A minibinder for a Chloroflexota ABM domain protein

The surface covered by this 65-residue binder is a face of β-strands, along with parts of an acidic C-terminal tail. It belongs to an ABM domain-containing protein from a Chloroflexota bacterium. All structures and verdicts on binding here are computed, and none has been checked by experiment.

Target sequence: MIVRALRLRVARPRVATFNALMRRQLALMREQPGLIYVRLARRILGDGGEEAILFEEWADADSLYAWVGPRLTEPRLVAGARELTEEIAVAHYEMLPEEGERDDAVDDQLPADVATPEFEGRAPGG

Starting binder: RKYSKAFFVIWPSGKKLSEKQRKFLKKLRKKGVRVFVFYVDDEDLSSLKAFLLDKNGNLYELIEE

A model of the two together, with the target as the first chain:
């Protein structure tokens, strides 16, 4: 199991268009074989721009490779989205099995996108 | 076969999660929800550090590829 994170920065004038494109991105990705989970997190910066993190969880390297292609460090975003960003950083993390980890089914009633209400955010980077 | 749910936390580098937050995340983990904690630095996009919450409530740093 592989976690892929794209950390992106978008200037204020481009935020609305970027977020519309990212809705299309999420819809496309949810159709991809081997994608276990995808989520976009965003926060507003002090200058009105946004920072976003696209979390991707892939079942295995083969599924991720089929999605991204031969260069895993390249972002794969719907047309036009990359050009709207000021910066992109891509990272991958391999999940090692925990001792005693099982594949037992779990009830999916838990909120998958619960916000962190106790988060004491930093002032936007200036 | 269905995969277990995942919960993602984004947190400022150098700050600790509160006891209330730790209790909540530990409850999720005990229910089989995979819990990831990402520490970010507002001044450096490449500084992302990722952790998995284990069954005992300890953060286990993931190996960056």
């Amino acid at each position: 199991m592989i976690v892929r994170a794209l950390r992106l920065r978008v200037a204020r004038p481009r935020v609305a268009t970027f977020n519309a494109l990212m809705r299309r991105q999420l819809a496309l990705m949810r159709e991809q074989p081997g994608l276990i989970y995808v989520r976009l997190a965003r926060r507003i910066l002090g200058d009105g721009g946004e920072e976003a993190i696209l979390f991707e969880e892939w079942a295995d390297a083969d599924s991720l490779y089929a999605w991204v292609g031969p260069r895993l460090t390249e972002p794969r975003l719907v047309a036009g989205a990359r050009e709207l960003t000021e910066e992109i950083a891509v990272a991958h993390y391999e999940m090692l099995p925990e001792e005693g980890e099982r594949d037992d089914a779990v009830d999916d009633q838990l909120p998958a996108d619960v916000a962190t209400p106790e988060f004491e955010g930093r002032a936007p980077g200036g | 076969r269905k995969y277990s749910k995942a919960f993602f936390v984004i947190w400022p580098s150098g700050k600790k999660l509160s006891e209330k937050q730790r209790k909540f995340l530990k409850k999720l983990r005990k229910k089989g929800v995979r819990v990831f904690v990402f520490y970010v630095d507002d001044e450096d996009l490449s500084s992302l550090k990722a952790f998995l919450l284990d069954k005992n409530g300890n953060l286990y740093e993931l190996i960056e590829e």

Each mutant is built on and compared with the best design so far, called the working design. Replaced residues are the binder's, and the partners they touch are the target's.

Q: What does Phe8→Leu do in the first strand of the starting binder, which has no reliably modelled position on the target?

A: The predicted effect is positive, and this becomes the working design. Leu8 rests against Arg39, Ala41 and Phe55. A smaller hydrophobic side chain may fit more easily against these strands.

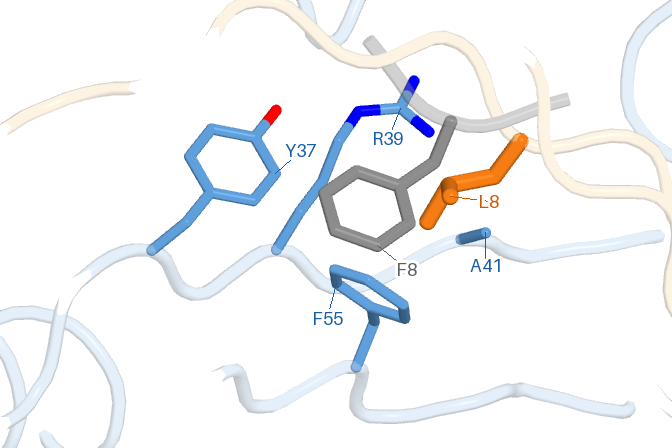
Phe8→Leu near target Tyr37, Arg39, Ala41 and Phe55, with the old side chain gray, the new one orange and target residues blue. In every panel, a dashed line is a polar contact in that particular model; the text follows the consensus of the predictions, so the two can differ.

Q: In Arg1→His/Ala6→Asn/Gln21→Glu/Val33→Asp, the old residues respectively graze Leu35, contact Tyr37, contact Phe119 and graze Leu110. What follows?

A: The score hardly moves, so the working design stays. Asn6 still meets Tyr37, but the other three lose their partners as the binder shifts. Those contacts may matter little, though opposing effects could cancel.

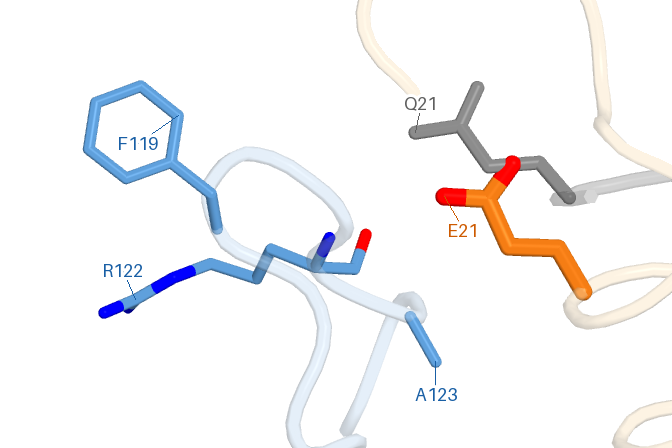
Gln21→Glu with target Phe119, Arg122 and Ala123.

Q: Loop residue Ile63 forms a backbone-to-backbone hydrogen bond with Glu94. How does Ile63→Lys fare?

A: It is predicted to strengthen binding and is carried forward. The binder repositions, while Lys63 keeps the same bond. A positive charge might suit this acidic target, but the contacts themselves do not explain the gain.

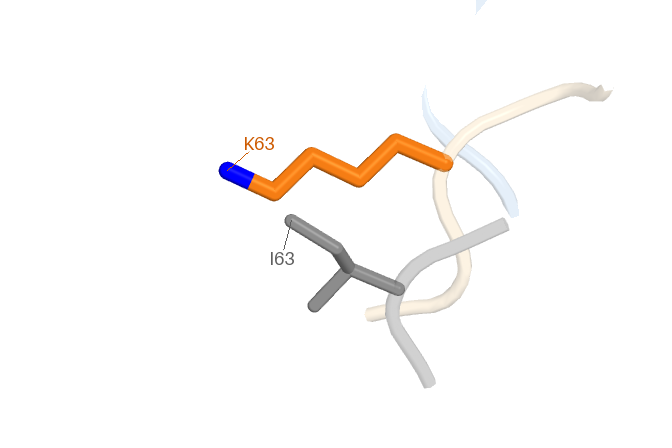
Ile63→Lys, with no target residue near enough to draw.

Q: Tyr3 contacts Ile36 and Tyr37 and hydrogen-bonds to Arg30's backbone; Arg29 has no steady partner; Phe38 lies against Ala5, Ile53 and Phe55; Leu62 meets Tyr93. What about Tyr3→His/Arg29→Pro/Phe38→Trp/Leu62→Ala?

A: The modelled interaction gets much weaker, and the mutant is dropped. The binder can no longer be placed reliably. Proline could disrupt its helix, tryptophan could crowd the interface, or the smaller residues could lose packing; no replacement can be singled out.

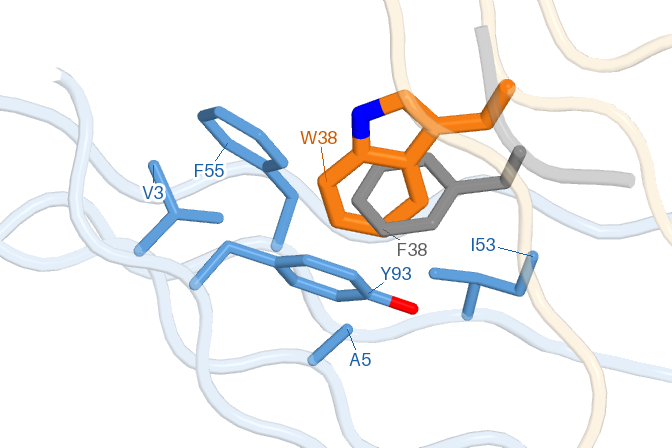
Phe38→Trp with target Val3, Ala5, Ile53, Phe55 and Tyr93.

Q: With Lys63 present and Leu8 touching Arg39, Ala41 and Phe55, what does the reversal Leu8→Phe do?

A: It is far inferior by the score, and the binder's placement again becomes uncertain. Leucine stays, probably because the ring is harder to accommodate.

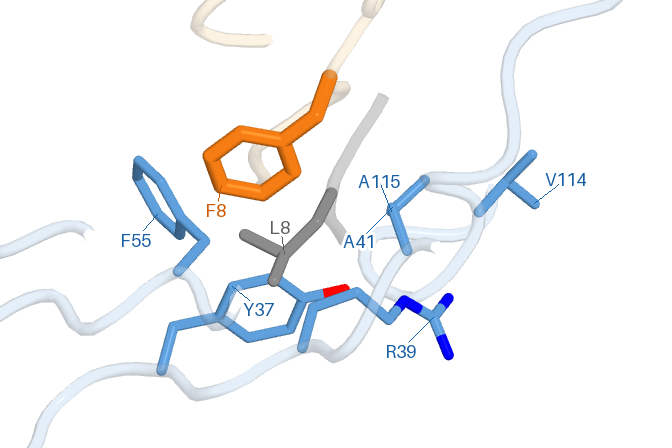
Leu8→Phe with target Tyr37, Arg39, Ala41 and Phe55.

Q: Ser46 brushes Arg7 and Ala89. Leu48 contacts Arg7 and hydrogen-bonds through its backbone to Tyr93, which Ala50 also touches. Glu65 lies along His92, Tyr93 and the like-charged Glu94. What comes of Ser46→Asn/Leu48→Met/Ala50→Leu/Glu65→Ile?

A: The predicted effect is strongly positive, and all four enter the working design. Met48 adds Ala89 and Ala91, Leu50 adds Val3 and Phe55, and Ile65 adds Ile2 while keeping a backbone bond to His92. Asn46 only brushes Ala89. The binder shifts, its Phe36 gaining Val3 and Glu57 and its Phe38 trading Phe55 for Tyr93. Broader hydrophobic packing and relief of charge repulsion are plausible causes, though their shares are unknown.

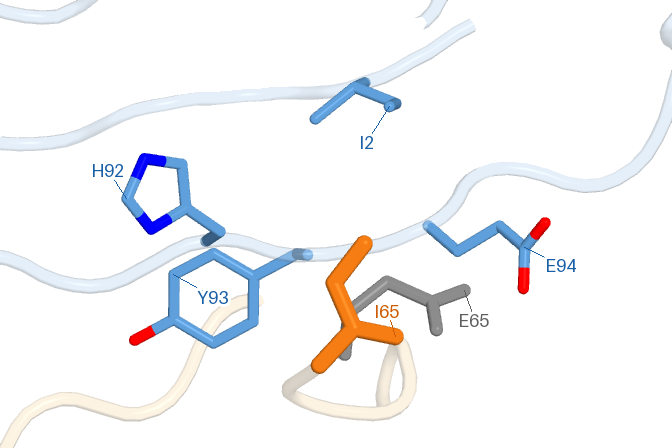
Glu65→Ile with target Ile2, His92, Tyr93 and Glu94.

Q: Gln21, in the binder's helix, now has no steady partner. Does Gln21→Ile matter?

A: It is predicted to weaken binding and is set aside. Ile21 finds no partner either, but the binder moves, its Phe36 losing Val3 and Glu57 and its Leu50 losing Phe55. The cost seems indirect.

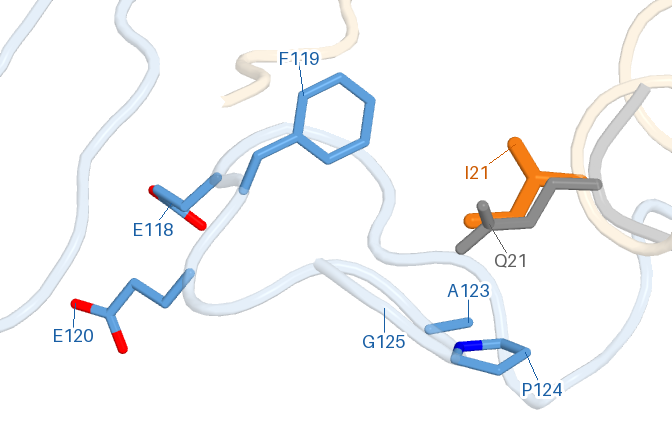
Gln21→Ile near target Glu118, Phe119 and Glu120.

Q: Leu8 now touches Arg39 and Phe55. How does Leu8→Phe behave in this setting?

A: The modelled interaction gets weaker, so leucine remains. Phe8 adds Tyr37 and Ala41, yet binder Phe36 loses Val3 and Glu57, and binder Phe38 loses Tyr93. The ring apparently gains local contact at the expense of the overall fit.

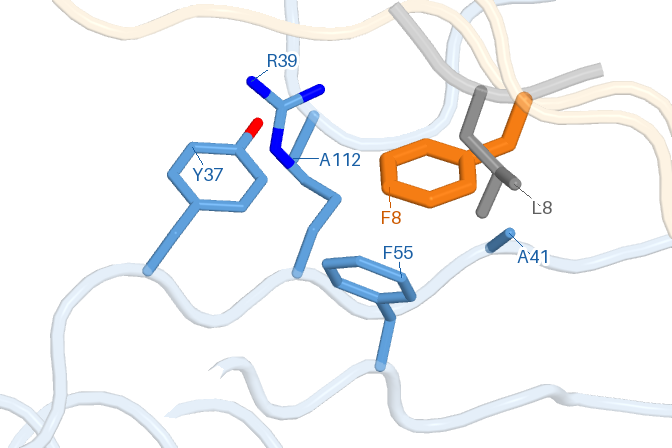
Leu8→Phe with target Tyr37, Arg39, Ala41, Phe55 and Ala112.

Q: Tyr60, in the binder's last strand, makes no lasting target contact. What about Tyr60→Leu?

A: The predicted effect is neutral, and it is not adopted. Leu60 also lacks a partner, suggesting this side chain contributes little to the interface.

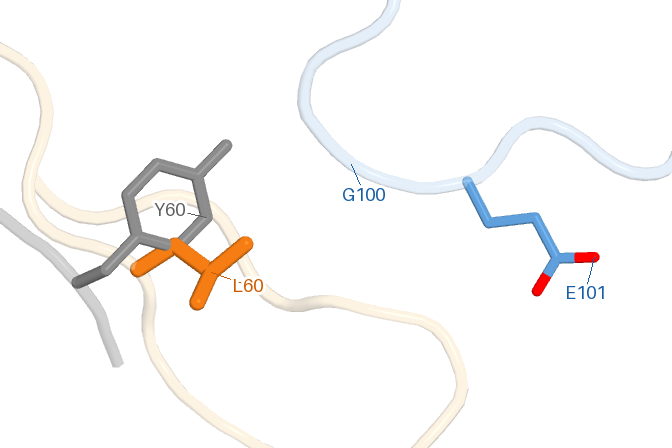
Tyr60→Leu near target Gly100 and Glu101.

Q: Lys5 has no steady partner, Leu45 nestles among Arg7, Arg9, Glu87, Ile88 and Ala89, Ser47's backbone bonds to Arg7, and Glu64 touches Tyr93. What happens with Lys5→Tyr/Leu45→Glu/Ser47→Gln/Glu64→Gln?

A: This mutant is far inferior by the score and is discarded. Glu45 keeps a backbone bond to Arg7 but loses the packing and sits near the like-charged Glu87. Gln47 loses its bond, Tyr5 finds no partner, and Gln64 keeps Tyr93. Binder Phe36 also leaves Val3. Position 45 is a likely contributor, though not isolated here.

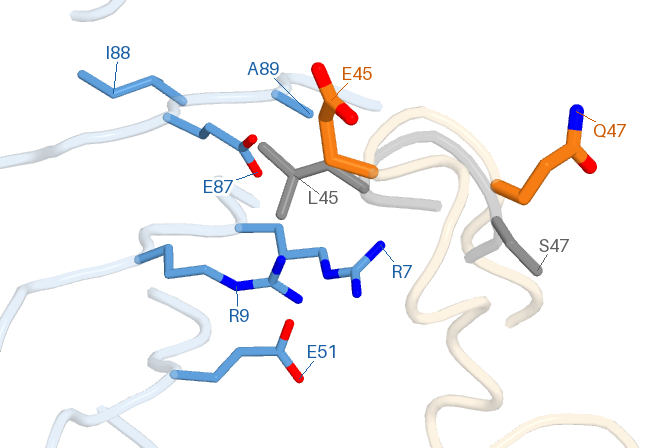
Leu45→Glu/Ser47→Gln with target Arg7, Arg9, Glu87, Ile88 and Ala89.

Q: What does Leu45→Lys do alone, in that same niche between Arg7, Arg9 and Glu87 to Ala89?

A: Predicted binding weakens sharply, and leucine is retained. Lys45 keeps the backbone bond but packs only against Glu87; binder Asp42 loses its backbone bond to Arg9, and binder Phe36 loses Val3. With both charges faring badly, the site appears to want a hydrophobic group against Ile88, Ala89 and the arginines' aliphatic stems.

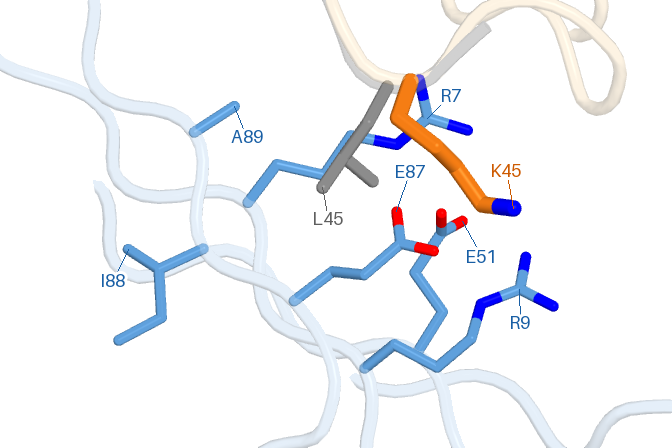
Leu45→Lys with target Arg7, Arg9, Glu87, Ile88 and Ala89.

Q: Helix residue Leu28 just reaches Leu110 in the target's tail. What is the effect of Leu28→Tyr?

A: The score is about level, leaving the working design unchanged. Tyr28 settles against Leu110 and Pro111, but the tail may be too flexible to reward extra contact.

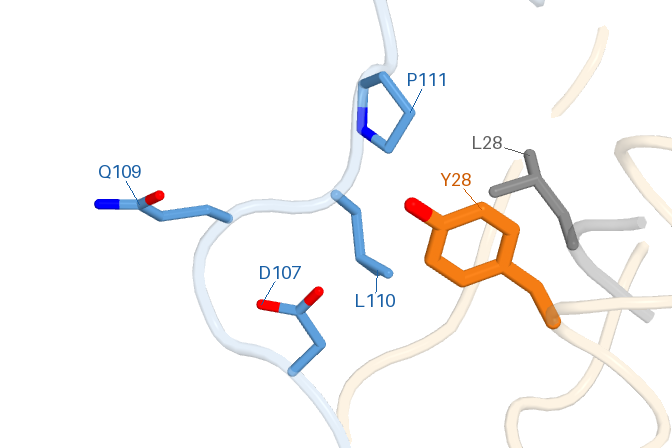
Leu28→Tyr with target Asp107, Gln109, Leu110 and Pro111.

Q: Nearby, Lys31 skims Asp103, Asp107 and Gln109. How does Lys31→Phe compare?

A: The modelled interaction is much the same, and it is not kept. Phe31 lies against Asp107 and Pro111, again without evident benefit from touching the tail.

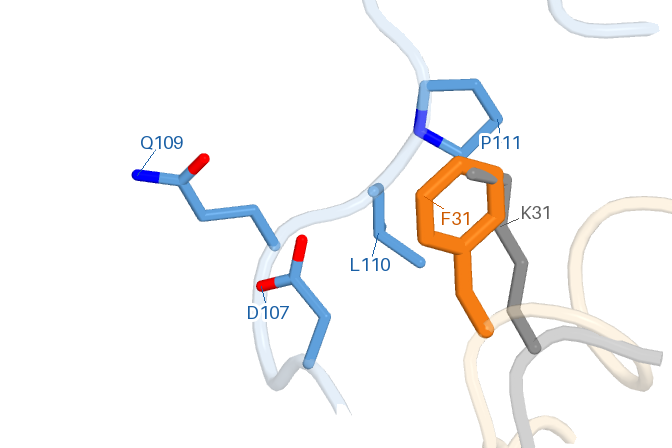
Lys31→Phe with target Asp107, Gln109, Leu110 and Pro111.

Q: Phe7, in the first strand, only grazes Tyr37. What follows from Phe7→Ser?

A: The predicted effect is negative, so phenylalanine stays. Ser7 touches Val114 and hydrogen-bonds to its backbone, and binder Lys5 and Ala6 also engage the tail. Meanwhile binder Tyr3 loses Ile36, and binder Phe36 loses Val3 and Glu57. Tail contacts seem a poor exchange for strand contacts.

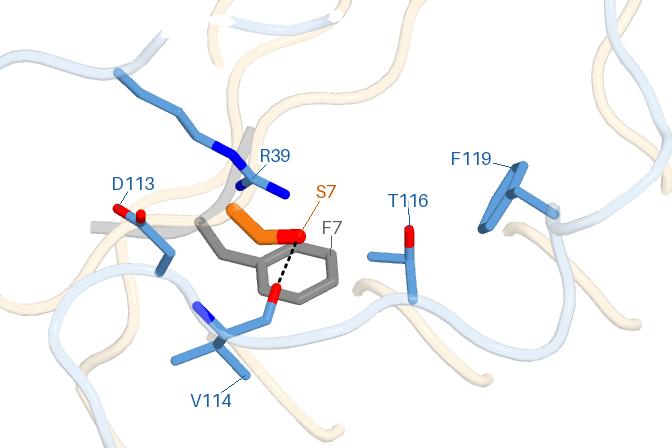
Phe7→Ser with target Arg39, Asp113, Val114, Thr116 and Phe119.

Q: Returning to Lys31 and its faint contacts with Asp103, Asp107 and Gln109, what does Lys31→Tyr give?

A: No real change in binding is predicted, and lysine remains. Tyr31 has no steady partner, supporting the view that this position is tolerant.

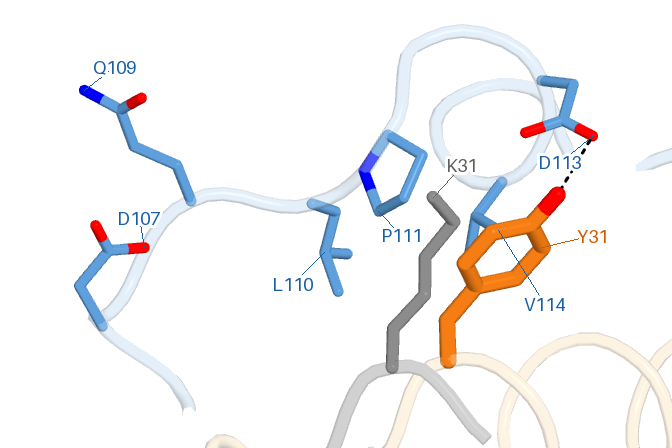
Lys31→Tyr near target Asp107, Gln109, Leu110 and Pro111.

Q: Loop residue Asp41 hydrogen-bonds through its backbone to Arg7. What about Asp41→Ser?

A: The two score about alike, and the working design stands. Ser41 keeps the bond, presumably because it does not depend on the side chain.

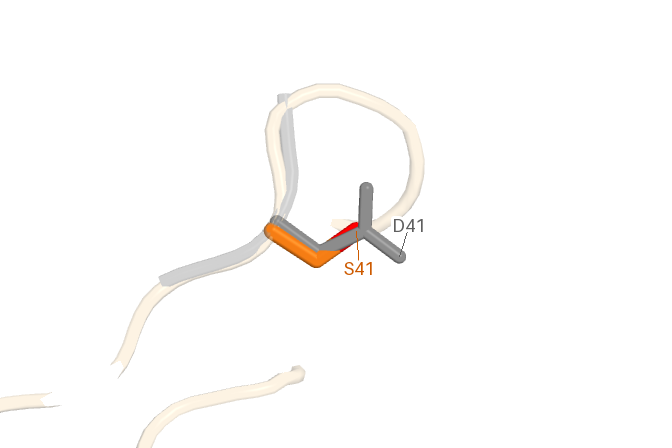
Asp41→Ser, with no target residue close enough to show.

The best design overall carries Phe8→Leu/Ser46→Asn/Leu48→Met/Ala50→Leu/Ile63→Lys/Glu65→Ile. It is far superior to the start by the score, with a confidently predicted interface.

Final binder: RKYSKAFLVIWPSGKKLSEKQRKFLKKLRKKGVRVFVFYVDDEDLNSMKLFLLDKNGNLYELKEI

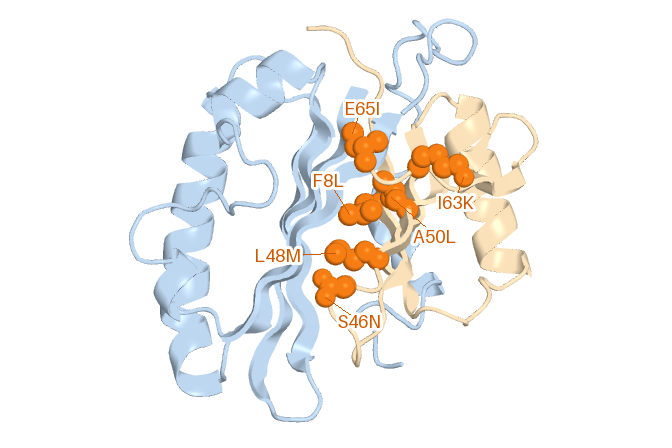
The final complex, with the target pale blue, the binder pale orange and side chains that differ from the start as orange spheres.

The predictions favor hydrophobic coverage of the target's strands. The clearest preferences are binder Leu8 against target Arg39 and Phe55, and binder Leu45 beside target Arg7, Ile88 and Ala89. Binder Met48, Leu50 and Ile65, favored as part of a group, extend that coverage toward target Ala91, Val3 and Ile2. The binder's aromatic Phe36 and Phe38 lie across the same face, and Phe36's contact with target Val3 repeatedly disappears in inferior mutants.

Backbone hydrogen bonds tie binder loop residues to target Arg7 and Arg9, and the binder's end to target His92 and Glu94, with lysine preferred over isoleucine at binder position 63. On the binder, the predictions argue against phenylalanine at 8, charge at 45, serine at 7 and isoleucine at 21, and show no reward for added contact with the target's tail.